Minibinder design against an SMP-30/Gluconolactonase/LRE-like region domain-containing protein

Target sequence: MFMTPECVAPTGCTLGEGPLWSPSEGFLWWVDIKRAKLHRYNPRTGNTRRYDLPIRASTLALFDGNILMAGEREIGIYDPATEAYERLRTLDAEPISNRTNDGGIAPDGSFWFGTMDDAQKVAQGNYYRYTSDGKLEPLRLPSVMITNTFQFSPDGSVFYTCDSVEQEVLSFQHEIGTGKVTDRKVLANTFELSGYPDGSAVDSEGCLWTCLWDASRIVRLTPDGEIDRTITLAAPRPTSLTFGDEDLKTLFITTARAGMSFPQLDSRPLSGSLFAVRVDVPGLPPREFGKARE

Starting binder: MSKRIDIELGLLFDRHWDDDDLEKMLAELAEFLKAKLGDLVTEEEFEEILKDIVEHIRAKWREYKGSGSLTDYYDILKFTFEVD

All structures and effects on binding described here are computed estimates, untested by experiment.

Problem 1. Binder Gly10 grazes target Phe262, and binder Thr71 rests against target Arg56. What follows from Gly10 to Ile with Thr71 to Val? Solution: Predicted affinity is much higher, making this the running best. Ile10 brushes target Arg257 and Phe262, Val71 adds target Arg35, and binder Leu12 leaves target Thr14. Extra nonpolar surface may help, but neither edit can be credited alone.

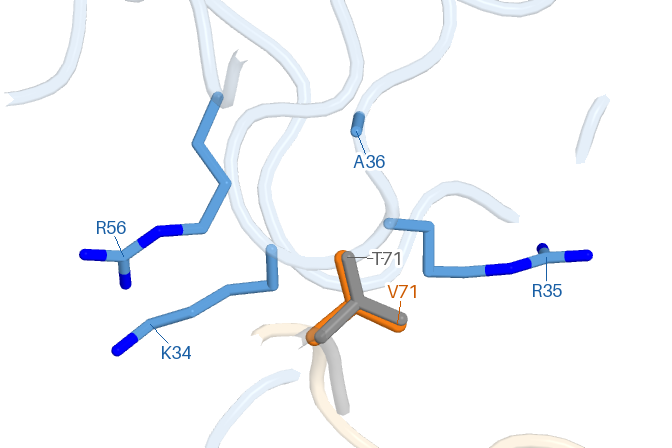
Thr71 to Val beside target Lys34, Arg35, Ala36 and Arg56, with the old side chain gray, the new orange and target residues blue. The close-ups each come from a single predicted structure, whose polar contacts are dashed; the discussion ignores those that don't recur across predictions.

Problem 2. Binder loop residue Asp72 lies against target Lys34, their backbones hydrogen bonded. What does Asp72 to Asn do? Solution: Predicted affinity is far lower, and the edit is dropped. No reliable binding pose emerges. Asn has a similar shape, so the negative charge probably matters beside target Lys34 and Arg35.

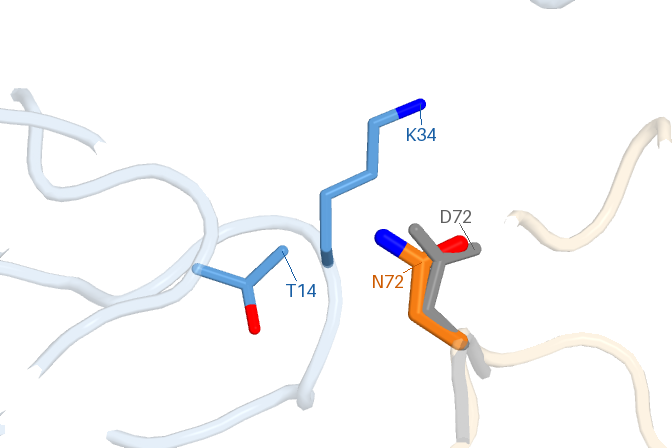
Asp72 to Asn, overlaid on the earlier pose, with target Thr14 and Lys34.

Problem 3. Binder Val71 touches target Arg35 and Arg56. How does Val71 to Glu fare? Solution: Predicted affinity is about the same, so Val stays. Glu71 keeps only Arg35 and forms no salt bridge, while binder Leu9 and Leu12 reach target Phe262 and Arg257, respectively. Gains and losses may cancel.

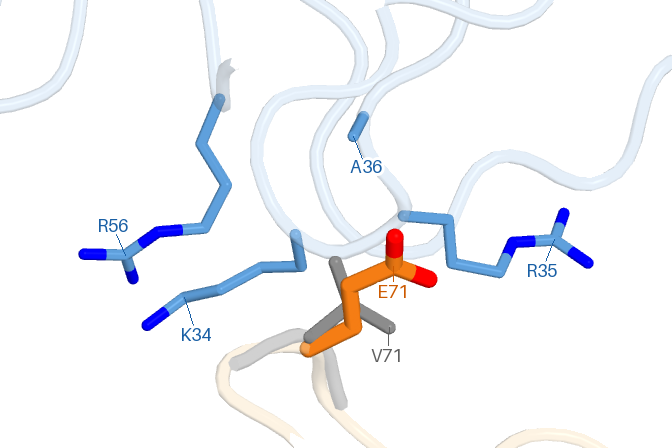
Val71 to Glu with target Lys34, Arg35, Ala36 and Arg56.

Problem 4. Leu29, in the binder's first helix, sits against target Phe262. What happens with Leu29 to Arg? Solution: The design has much lower predicted affinity and is set aside. The model finds no dependable pose, plausibly because a long, charged side chain disrupts hydrophobic packing around the ring.

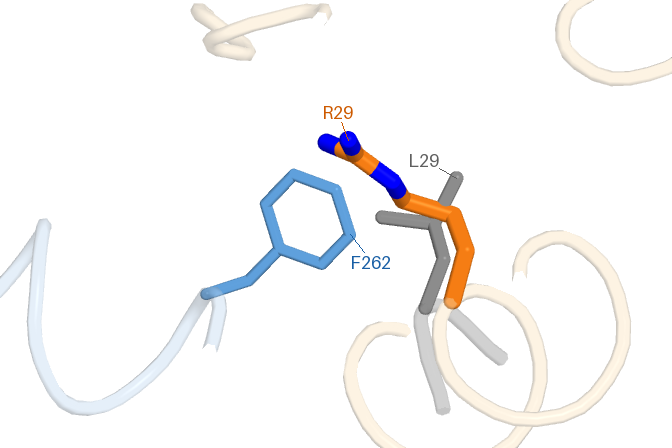
Leu29 to Arg with target Phe262.

Problem 5. One helical turn earlier, binder Met25 also meets target Phe262. What comes of Met25 to Leu? Solution: Predicted affinity is higher, and this becomes the running best. Leu25 keeps the contact, while binder Leu9, Ile10 and Leu12 gain target Phe262, Leu265 and Arg257, respectively. The more compact, less flexible leucine may seat better against the ring.

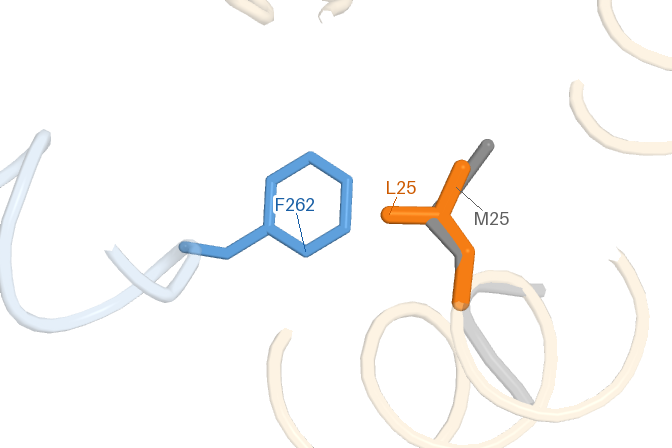
Met25 to Leu with target Phe262.

Problem 6. Binder Lys36 forms a salt bridge with target Asp266, and binder Leu70 just reaches target Arg56. What about Lys36 to Tyr with Leu70 to Arg? Solution: Both are discarded, as predicted affinity is far lower. The pose is uncertain. Tyr cannot make the salt bridge and Arg70 may repel Arg56, so either edit could be responsible.

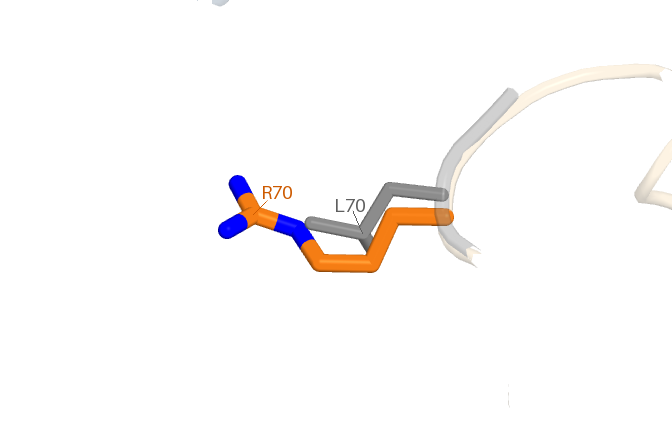
Leu70 to Arg, overlaid on the earlier pose, with no target residue near enough to draw.

Problem 7. Tyr74, on the binder's second strand, leans on target Arg35. What does Tyr74 to Gln bring? Solution: With higher predicted affinity, this design takes over as the running best. Gln74 hydrogen bonds to target Thr14, Arg257 and the backbone of Gly12. An amide, which both donates and accepts hydrogen bonds, seems to suit this polar patch.

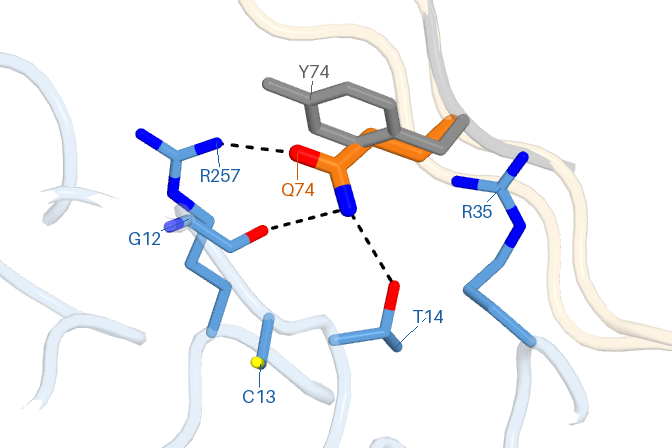
Tyr74 to Gln with target Gly12, Cys13, Thr14, Arg35 and Arg257.

Problem 8. Binder loop residue Arg15 pairs with target Asp118 but also presses against the like charge of target Arg56. How does Arg15 to Tyr compare? Solution: Predicted affinity hardly moves, and Arg is retained. Tyr15 only skims Asp118. Relief from repulsion may offset the lost salt bridge.

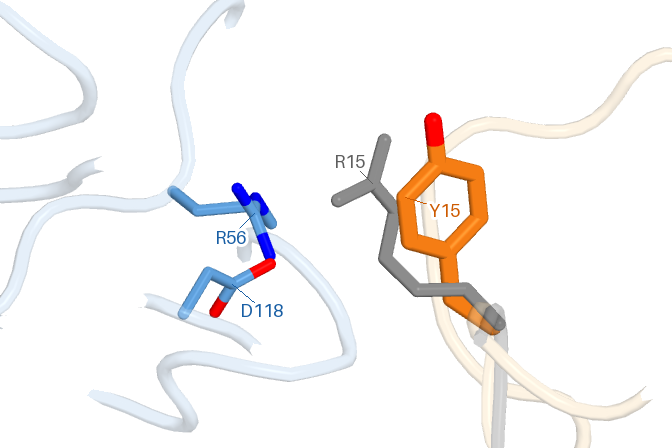
Arg15 to Tyr with target Arg56 and Asp118.

Problem 9. Binder Phe32, in the first helix, covers target Phe262, Pro263 and Asp266. What is the effect of Phe32 to Trp? Solution: Predicted affinity is essentially unchanged, so Phe remains. Trp32 touches the same residues, suggesting that the larger ring fits but adds little.

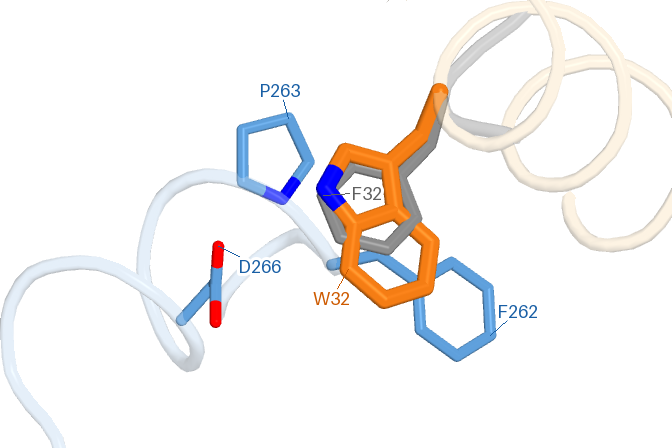
Phe32 to Trp with target Phe262, Pro263 and Asp266.

Problem 10. Ile10, on the binder's first strand, now contacts target Arg257 and Leu265. Where does Ile10 to Pro lead? Solution: The running best stands, since predicted affinity is similar. Pro10 keeps only Leu265, so nonpolar contact there may suffice, although proline often disturbs strands.

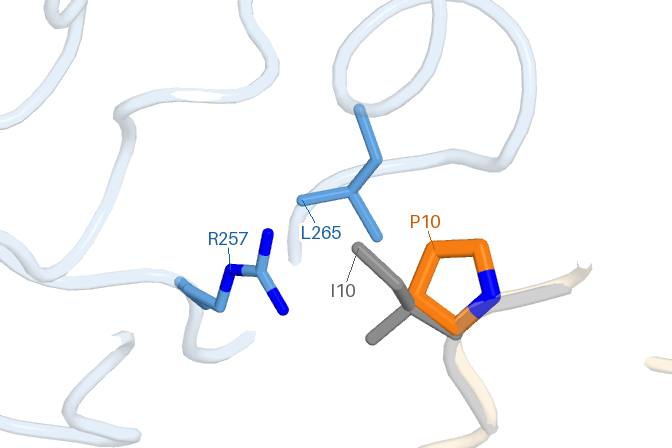
Ile10 to Pro with target Arg257 and Leu265.

Problem 11. Binder Leu12 touches target Arg257, while binder Asp72 contacts target Lys34 and makes backbone hydrogen bonds with it and Arg35. What follows from Leu12 to Phe with Asp72 to Glu? Solution: Predicted affinity is much lower, and neither is kept. Phe12 adds target Thr14 and Leu265, and Glu72 gains a salt bridge to Lys34 but loses the Arg35 bond. Binder Ile10 and Gln74 lose Arg257, and binder Val71 loses target Arg56. One or both larger side chains may displace their neighbors.

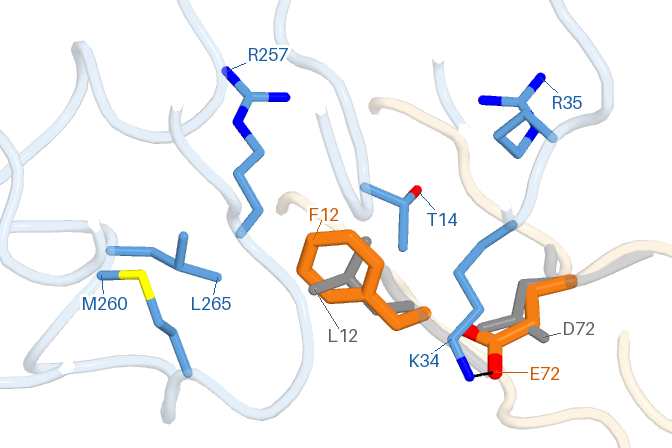
Leu12 to Phe and Asp72 to Glu with target Thr14, Lys34, Arg35, Arg257, Met260 and Leu265.

Problem 12. Binder Ile10 meets target Arg257 and Leu265, and binder Val71 meets target Arg35 and Arg56. How do Ile10 to Asp and Val71 to Lys fare together? Solution: The pair gives lower predicted affinity and is dropped. Asp10 adds a salt bridge to Arg257, and Lys71 trades Arg56 for target Ala36. Binder Arg15 stops resting on Arg56, and binder Gln74 swaps its Arg257 bond for one to target Thr14's backbone. Either Asp beside nonpolar Leu265 or Lys near arginines could be costly.

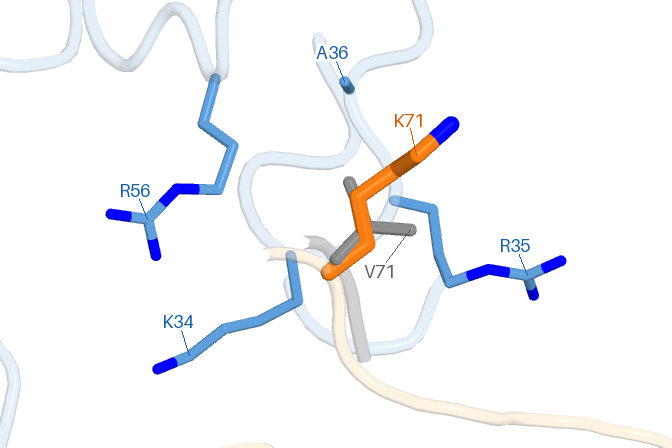
Val71 to Lys with target Lys34, Arg35, Ala36 and Arg56.

Problem 13. Binder Leu29 still lies against target Phe262. What does Leu29 to Gln do? Solution: Leu stays, because predicted affinity is lower. Gln29 still reaches the ring, but as with Arg, a polar side chain appears to be a poor partner here.

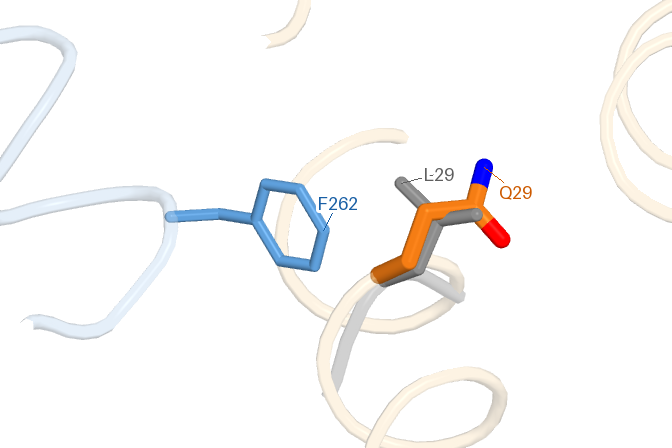
Leu29 to Gln with target Phe262.

Problem 14. Binder Leu25 contacts target Phe262. What happens with Leu25 to Phe? Solution: Predicted affinity is lower, leaving the running best in place. Phe25 keeps the contact, but binder Glu28 loses its packing against target Ser261 and its hydrogen bond to Phe262's backbone. The added bulk may shift the helix.

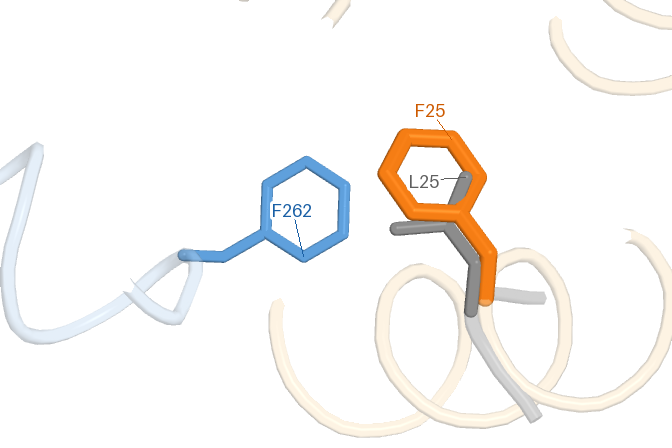
Leu25 to Phe with target Phe262.

Problem 15. Binder Val71 touches target Arg35 and Arg56, and binder Gln74 bonds to target Gly12, Thr14 and Arg257. What comes of Val71 to Leu with Gln74 to Ser? Solution: Far lower predicted affinity means neither is adopted. Leu71 adds target Ala36, while Ser74 merely rests on Arg35. Serine is probably too short for glutamine's hydrogen bonds, though Leu71 may share the cost.

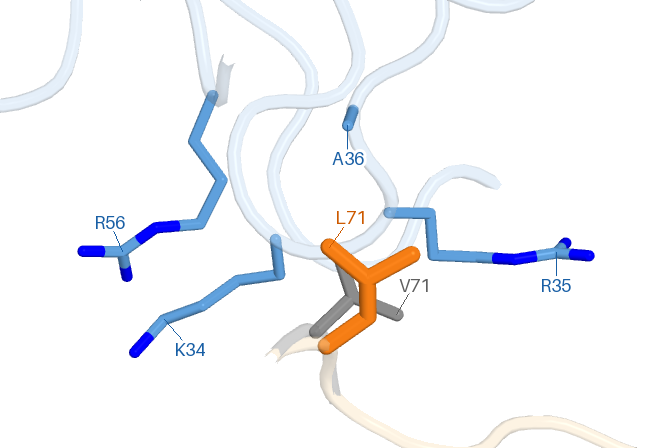
Val71 to Leu with target Lys34, Arg35, Ala36 and Arg56.

The best design overall is design 7, carrying Gly10 to Ile, Met25 to Leu, Thr71 to Val and Tyr74 to Gln. Its interface is confidently modeled, and its predicted affinity is much higher than the start's.

Final binder: MSKRIDIELILLFDRHWDDDDLEKLLAELAEFLKAKLGDLVTEEEFEEILKDIVEHIRAKWREYKGSGSLVDYQDILKFTFEVD

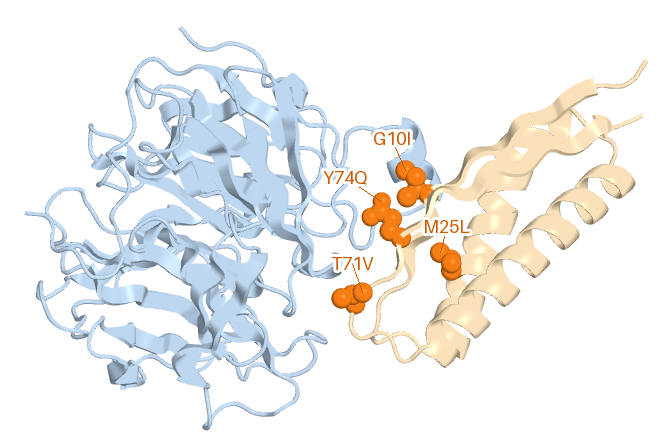
The final complex, with the target pale blue, the binder pale orange and side chains that differ from the start as orange spheres.

The predictions favor hydrophobic packing around target Phe262, with Leu at binder positions 25 and 29 and Phe or Trp at 32. Binder position 10 accepts Ile or Pro against target Leu265. On the polar side, they favor binder Asp72 beside target Lys34, Val or Glu at 71, and Gln74 bonding to target Gly12, Thr14 and Arg257. Binder Lys36 and His16 also contact target Asp266 and Asp118, respectively, though neither is tested alone.

They disfavor polar or charged residues at binder position 29, a bulky ring at 25 and a neutral amide at 72. Paired edits also suggest caution about adding positive charge at 70 or 71, enlarging 12 or 72, and shortening 74.